Biochemist: The target is a Bacteroidota protein with an Activator of Hsp90 ATPase homologue 1/2-like C-terminal domain.

Target sequence: MKSNGLFDFSIDRENRTIRITREFDASLELVWQAWTMPQLLDQWCAPNPYRTETKTLDFQEGGFWHYAIVSPEGNKHWSRYDYKKIEPQKSITELRAFSDENGRVNPDFPRTECTLIFSETDGKTRVKITEKYKSPEMFEKMATTSHKKGFSSHLKNLDDLLLTLKNR

Starting minibinder: GKSTPEQIERRRRMREMLEAAIAELEAAEKDLEENGDENEPEDQYLRAQIPIALGMAHVMLKKVKDLEAAE

This is the structural model for those sequences.
């Protein structure tokens, strides 16, 4: 049975910001682990038969997450998140970028600044995500129904993982 | 400053390549809207990737157009 919890996707054009709020039927501790542990991130960030493959995750301020999305044909598309600020079980501020396989950030594209805020109420966890874009061109293509649907699908995979973790 | 003929031609080829990529991506996005299956993993992946690819192409296209305007 799938969660029918809160999902809000709003577009703040004045600030070139996309704001997402999603509620998960799991404890703050479990949701935090799912967002910060490479063996968990690798399970929910891509739909089957696509896979997330973490190369390095150094979860601390000044650290980074370097990973690929791997297609069924074996093609890898690399990304790097650099952690700017971490408040354990409360928030993460990160700079998201495309990268090469060696973790070198692609300088041709501005990075997206994302903030995740975690809170718990009545045994459920709410995550507020802010995606702030420097490029108007990038923002206009991300402020779309396609991005909303892709994000929603991504978070449904997390619901499935959390259900599995709760039943252990 | 003045661009060389080689630089002008390289920019023209880049612009054309970007415009073609954008058209292909827009056609794929329309096809997903009209014919996509929300439960198909490839369609789920493409819905996440097409906005990103379009954004990247438009960022690059603006850079090329800015250089052309500086001529």
């Amino acid at each position: 049975m799938k969660s029918n919890g809160l999902f809000d996707f709003s577009i703040d054009r004045e600030n070139r910001t996309i704001r997402i709020t999603r509620e998960f039927d799991a404890s703050l501790e479990l949701v935090w682990q799912a967002w910060t542990m490479p063996q968990l991130l690798d399970q929910w960030c891509a739909p089957n038969p696509y896979r997330t493959e973490t190369k390095t995750l150094d979860f601390q301020e000044g650290g980074f997450w370097h990973y690929a999305i791997v297609s069924p044909e074996g093609n890898k598309h690399w990304s790097r998140y650099d952690y700017k600020k971490i408040e354990p079980q409360k928030s993460i501020t990160e700079l998201r970028a495309f990268s090469d396989e060696n973790g070198r950030v692609n300088p041709d594209f501005p990075r997206t600044e994302c903030t995740l805020i975690f809170s718990e109420t009545d045994g459920k966890t709410r995550v507020k995500i802010t995606e702030k874009y420097k490029s108007p061109e990038m923002f206009e293509k991300m402020a779309t129904t396609s991005h909303k649907k892709g994000f929603s699908s991504h978070l449904k995979n997390l619901d499935d993982l959390l259900l599995t973790l709760k039943n252990r | 400053g003045k661009s060389t003929p080689e630089q002008i031609e390289r920019r023209r080829r880049m612009r054309e390549m970007l415009e073609a990529a954008i058209a292909e991506l827009e056609a794929a996005e329309k096809d997903l809207e009209e014919n996509g299956d929300e439960n198909e993993p490839e369609d789920q992946y493409l819905r996440a990737q097409i906005p990103i690819a379009l954004g990247m192409a438009h960022v690059m296209l603006k850079k090329v157009k800015d250089l052309e305007a500086a001529e």

Where does the binder sit?

Structural biologist: Mainly its second helix lies against target helices, loops and strands, a site mixing hydrophobic and charged side chains. Structures and binding effects alike are computed, not measured, and may be mistaken. Each variant is compared with the template, the best design so far.

Biochemist: What do the binder mutations Tyr45Phe and His58Tyr do together?

Structural biologist: In the second helix, Tyr45 touches target Tyr50 and Ile69, and His58 touches target Glu137 and Lys141. The variant ranks better and becomes the template. Phe45 meets target Pro47 and Tyr50, while Tyr58 keeps the histidine's partners. Shedding a hydroxyl or enlarging a ring may help, but neither is tested alone.

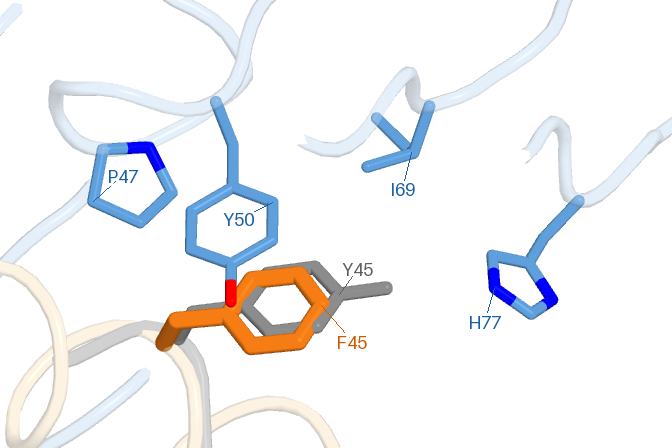
Tyr45Phe beside target Pro47, Tyr50, Ile69 and His77, with the old side chain gray, the new orange and target residues blue. Each close-up shows one of several predicted models, with close polar atoms joined by dashes; the discussion ignores those that don't recur across predictions.

Biochemist: Gly55Trp, in the same helix?

Structural biologist: Gly55 only grazes target Glu137, Met138 and Lys141. The predicted effect is strongly negative, with no reliable placement of the binder. There is probably no room for tryptophan.

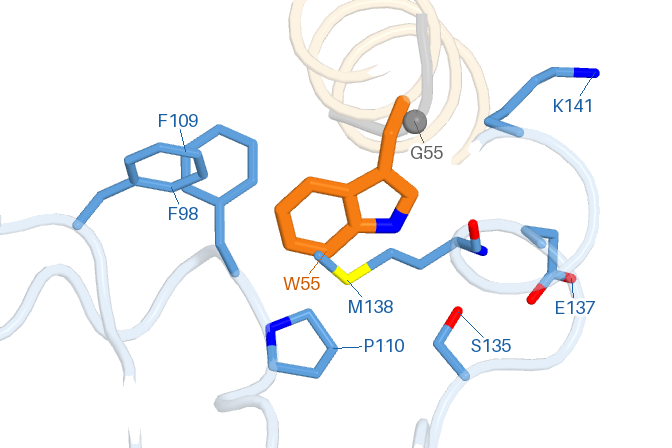
Gly55Trp near target Glu137, Met138 and Lys141.

Biochemist: And Met56Leu next door?

Structural biologist: Met56 rests against target Phe98 and Phe109. Leucine ranks worse. It keeps both and adds target Met138, while binder Val59 shifts from target Phe109 to Pro110. Flexible, unbranched methionine may fit these rings better.

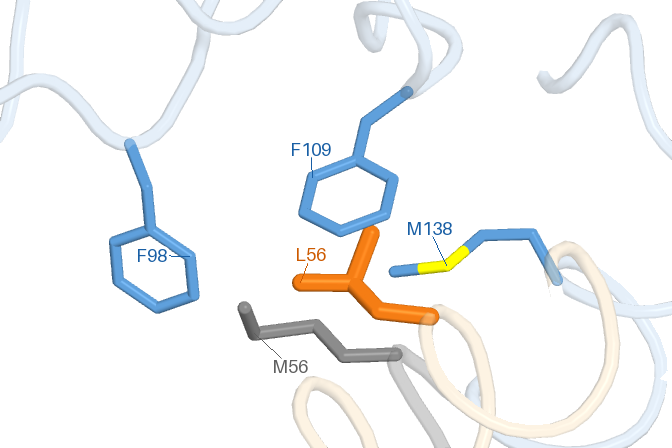
Met56Leu with target Phe98, Phe109 and Met138.

Biochemist: What about Glu26Ile with Ile52Met?

Structural biologist: Glu26, in the first helix, forms a salt bridge with target Lys141, and Ile52, in the second, touches target Phe98 and Met142. The pair is predicted to impair binding greatly. Met52 keeps those partners, but Ile26 has no stable contact. The lost bridge is a plausible cause, though methionine could contribute.

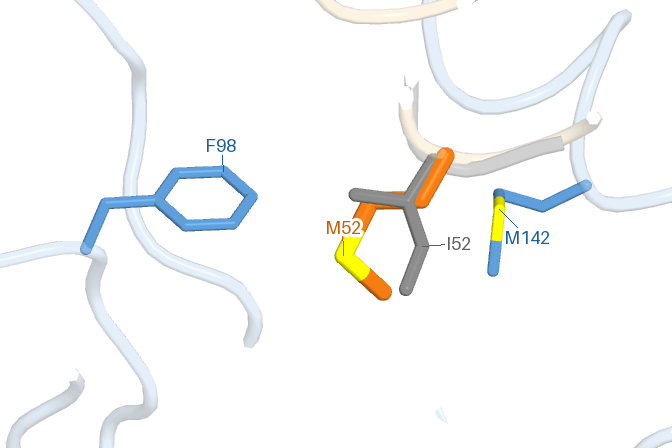
Ile52Met beside target Phe98 and Met142.

Biochemist: Pro41Gln, where the second helix begins?

Structural biologist: Pro41 leans on target Asn48. The ranking is about unchanged, so proline stays. Glutamine keeps that contact and binder Ala48 gains target Pro47, suggesting a tolerant position.

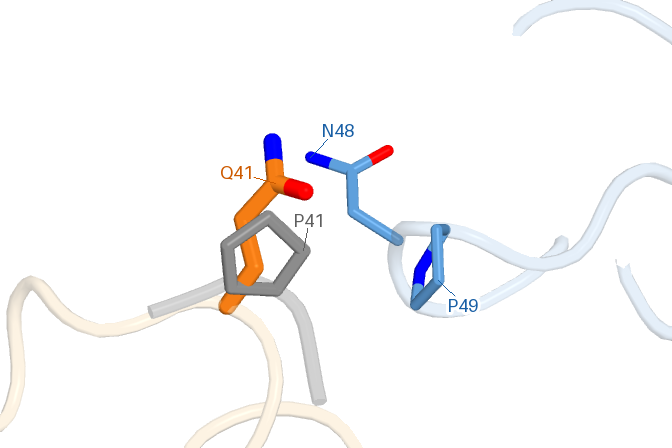
Pro41Gln near target Asn48 and Pro49.

Biochemist: Suppose Glu26Ala comes with Lys63Ala?

Structural biologist: Glu26 pairs with target Lys141, and Lys63, late in the second helix, hydrogen-bonds to the backbone of target Asp108. This ranks far worse. Neither alanine holds a contact, and hydrophobic packing shifts elsewhere. Losing either polar link, or both, could explain it.

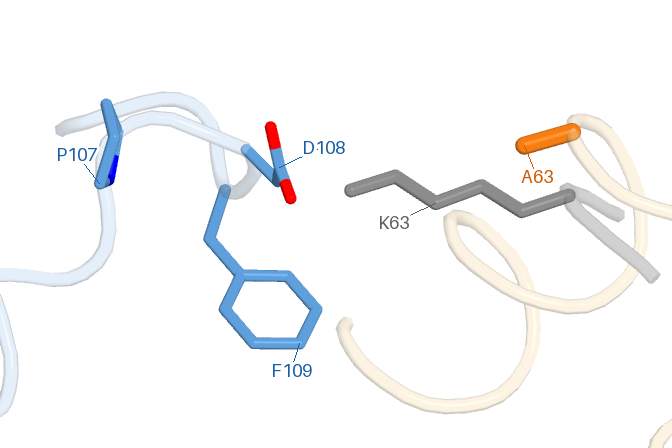
Lys63Ala near target Pro107, Asp108 and Phe109.

Biochemist: And Lys63Arg alone?

Structural biologist: Lys63 starts with that same backbone bond. The predicted effect is negative. Arginine scarcely reaches target Asp108, so positive charge seems insufficient without lysine's hydrogen-bonding geometry.

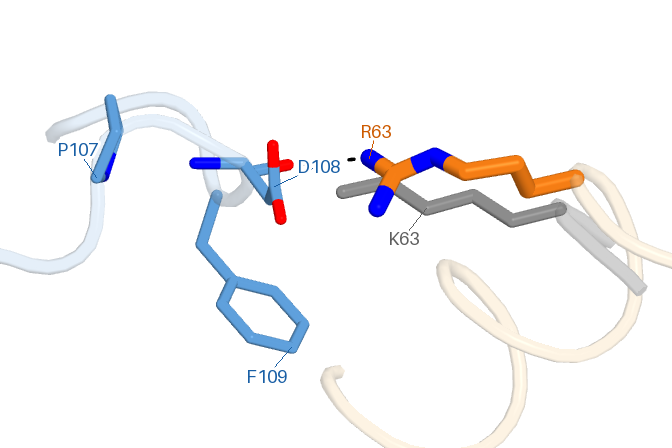
Lys63Arg near target Pro107, Asp108 and Phe109.

Biochemist: How does Glu29Asp fare in the first helix?

Structural biologist: Glu29 touches and hydrogen-bonds to target Ser146. The predicted effect is neutral, and the template stands. The shorter acid loses the packing but keeps the bond, which apparently suffices.

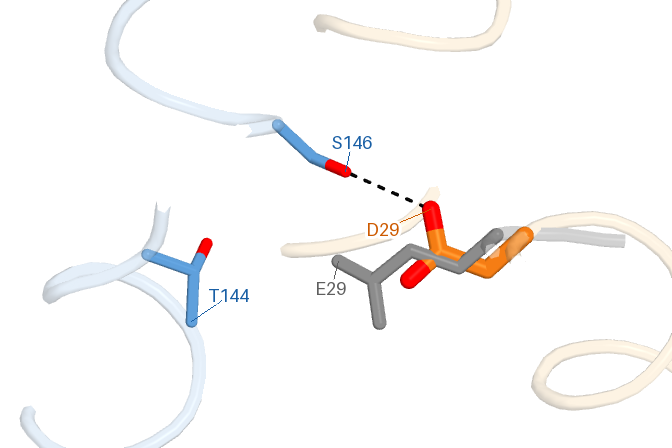
Glu29Asp beside target Thr144 and Ser146.

Biochemist: What happens with Phe45Gln?

Structural biologist: Phe45 lies against target Pro47 and Tyr50. Glutamine ranks much worse, and no dependable complex emerges. These target rings probably prefer an aromatic face, which tyrosine and phenylalanine both offer, to a polar amide.

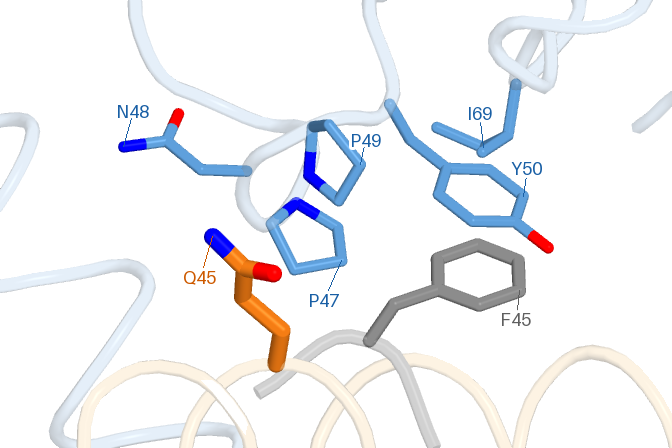
Phe45Gln near target Pro47, Tyr50 and Ile69.

Biochemist: And Pro51Gln, within the second helix?

Structural biologist: Pro51 nestles against target Met142, Ser146 and His147. The mutation is predicted to impair binding severely, leaving the binder's position uncertain. Although proline usually strains helices, its compact ring may suit this spot.

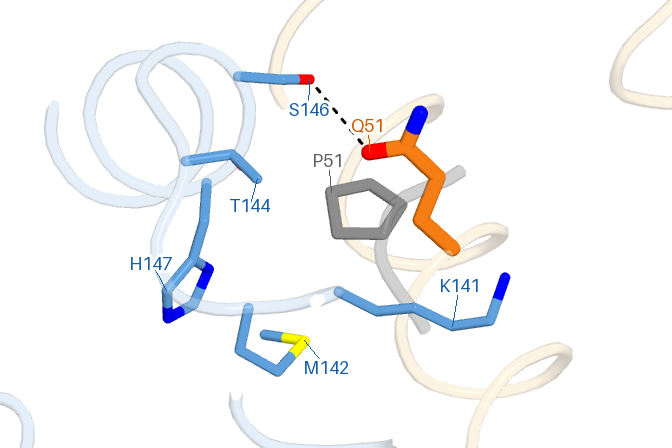
Pro51Gln near target Met142, Ser146 and His147.

Biochemist: Lys62Ile, further along?

Structural biologist: Lys62 lies against target Glu137. Isoleucine ranks far worse. It still touches Glu137, but binder Tyr58 loses that contact, and binder Phe45 moves from target Pro47 to Ile69 and His77. Positive charge may be useful beside this acid, even without a modelled salt bridge.

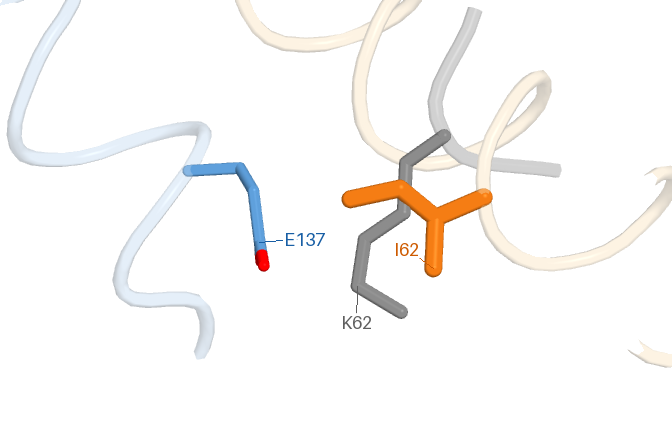
Lys62Ile beside target Glu137.

Biochemist: What does Arg47Phe do?

Structural biologist: Arg47, in the second helix, presses against target Lys149, bringing two positive charges together. The mutation is predicted to improve binding and joins the template. Phe47 touches target Ser146 and Lys149. Binder Glu38 now also packs against Lys149, while binder Gln44 hydrogen-bonds to target Asn48 and binder Ala48 meets target Pro47. The ring probably removes repulsion while covering the lysine's hydrocarbon stem.

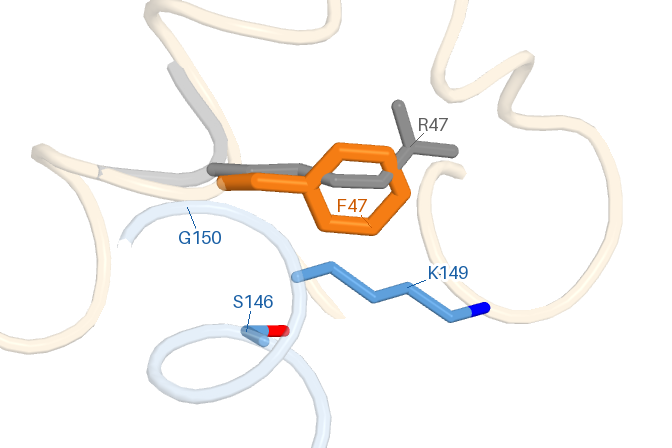
Arg47Phe with target Ser146, Lys149 and Gly150.

Biochemist: How about Glu38Pro with Met56Pro?

Structural biologist: Glu38, in the connecting loop, forms a salt bridge with target Lys149, and Met56 touches target Phe98 and Phe109. The predicted effect is heavily negative. Pro38 has no lasting contact, while Pro56 keeps both rings and adds target Met138. The lost bridge, helix strain or both may be responsible.

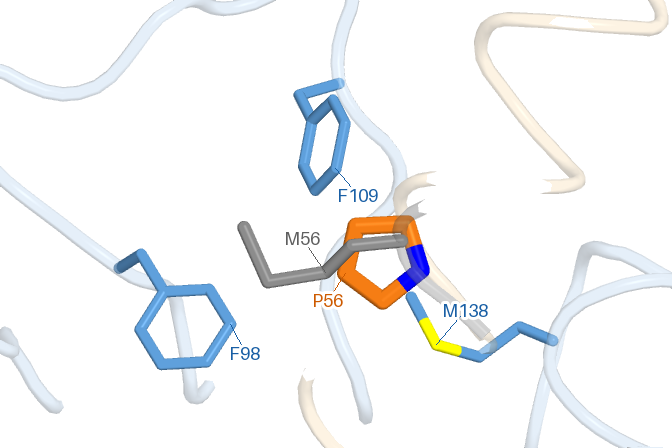
Met56Pro with target Phe98, Phe109 and Met138.

Biochemist: And Val59Asn?

Structural biologist: Val59, in the second helix, contacts target Phe109 and Met138. Asparagine ranks much worse. It keeps Phe109 and loses Met138, gaining hydrogen bonds to target Ser135 and the Asp108 backbone. These probably cannot repay burying a polar group among hydrophobic neighbors.

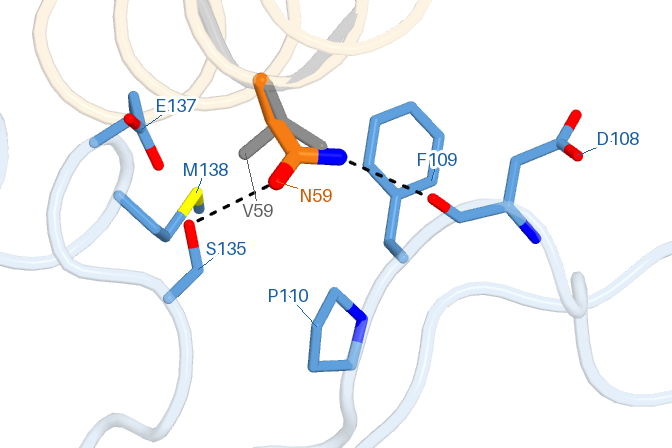
Val59Asn near target Asp108, Phe109, Ser135 and Met138.

Biochemist: What of its neighbor, with Met60Lys?

Structural biologist: Met60 touches target Asp108 and Phe109. Predicted binding hardly changes, so methionine stays. Lysine retains only Phe109, where its hydrocarbon stem may substitute for methionine.

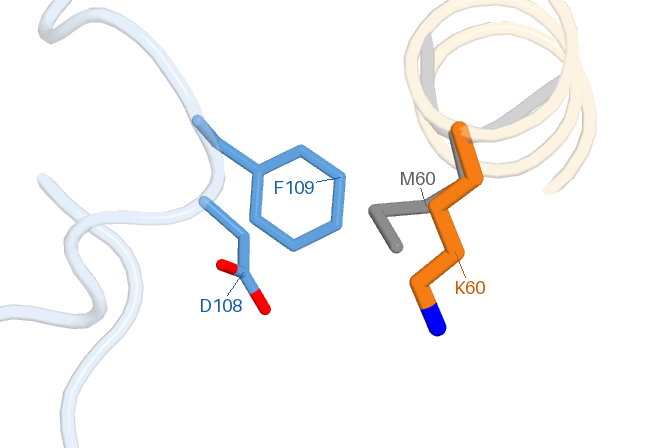
Met60Lys beside target Asp108 and Phe109.

Biochemist: And Ala48Met with Met60Glu?

Structural biologist: Ala48, in the second helix, touches target Pro47, and Met60 touches target Asp108 and Phe109. The variant ranks worse. Met48 keeps Pro47, and Glu60 keeps Phe109 but brings negative charge near Asp108. Repulsion would fit the tolerance for lysine there, though added bulk at 48 could also matter.

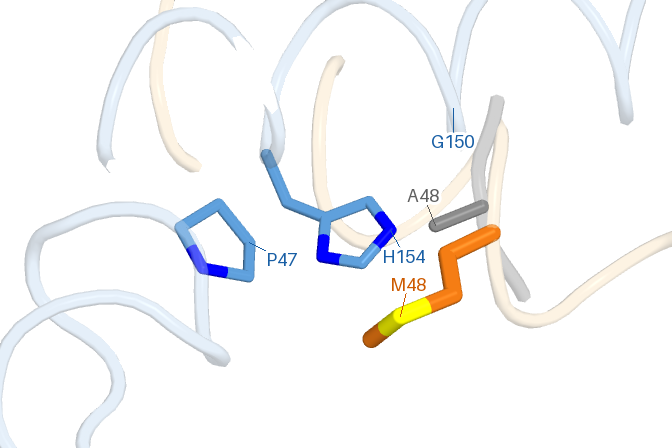
Ala48Met near target Pro47, Gly150 and His154.

Biochemist: What follows from Glu26Lys with Glu29Leu?

Structural biologist: These glutamates bond to target Lys141 and Ser146, respectively. Replacing both is predicted to impair binding. Lys26 finds no steady partner and Leu29 just brushes Ser146. The binder's Phe47 backbone now bonds to Ser146, and its Ala48 touches target Gly150, perhaps partly offsetting the lost polar links.

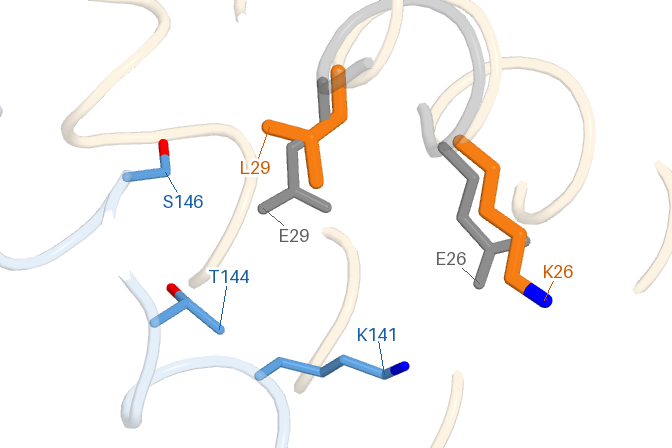
Glu29Leu and Glu26Lys near target Lys141, Thr144 and Ser146.

Biochemist: And Gln44Gly?

Structural biologist: Gln44, early in the second helix, hydrogen-bonds to target Asn48 and touches Ser153. Glycine ranks about equally and is not kept. It only skims target Gly150 and Ser153, but binder Glu33 gains a hydrogen bond to target Ser146, which may compensate.

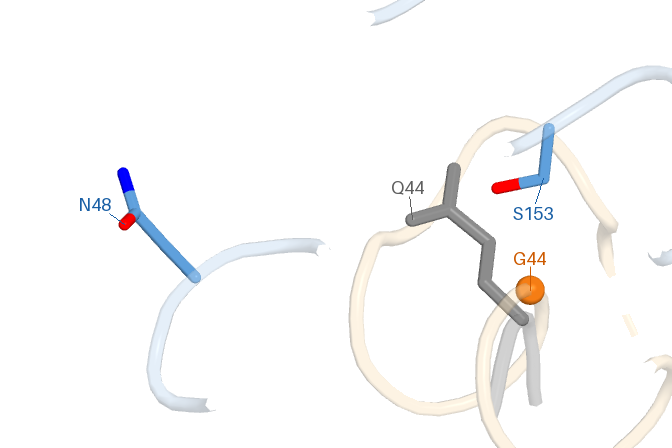
Gln44Gly near target Asn48 and Ser153.

Biochemist: Which design is best overall?

Structural biologist: The one carrying Tyr45Phe, His58Tyr and Arg47Phe. It ranks far better than the start, with a confidently predicted interface.

Final sequence: GKSTPEQIERRRRMREMLEAAIAELEAAEKDLEENGDENEPEDQFLFAQIPIALGMAYVMLKKVKDLEAAE

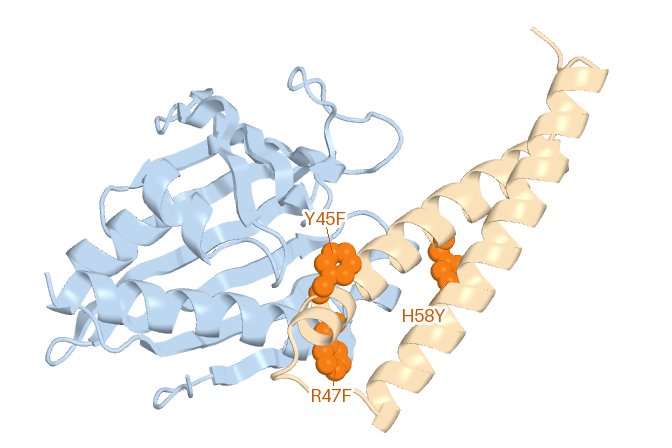
The final complex, with the target pale blue, the binder pale orange and side chains differing from the start as orange spheres.

Biochemist: So what does this target want from a binder?

Structural biologist: The predictions favor a closely fitted, largely hydrophobic helix face: an aromatic at 45 against target Pro47 and Tyr50, phenylalanine at 47 against target Lys149, compact Pro51 and Gly55, and Met56 and Val59 against target Phe109. Tyr58 and Ile52 belong to that face, though neither is tested alone.

Around it, they favor Lys62 beside target Glu137 and Lys63 at the target Asp108 backbone. Paired mutations tentatively support acids at 26 and 38, facing target Lys141 and Lys149. Either acid serves at 29, and binder positions 41, 44 and 60 tolerate some change.

They argue against bulk at 55, polar amides at 45, 51 or 59, and like charges facing target Lys149 or, less certainly, Asp108.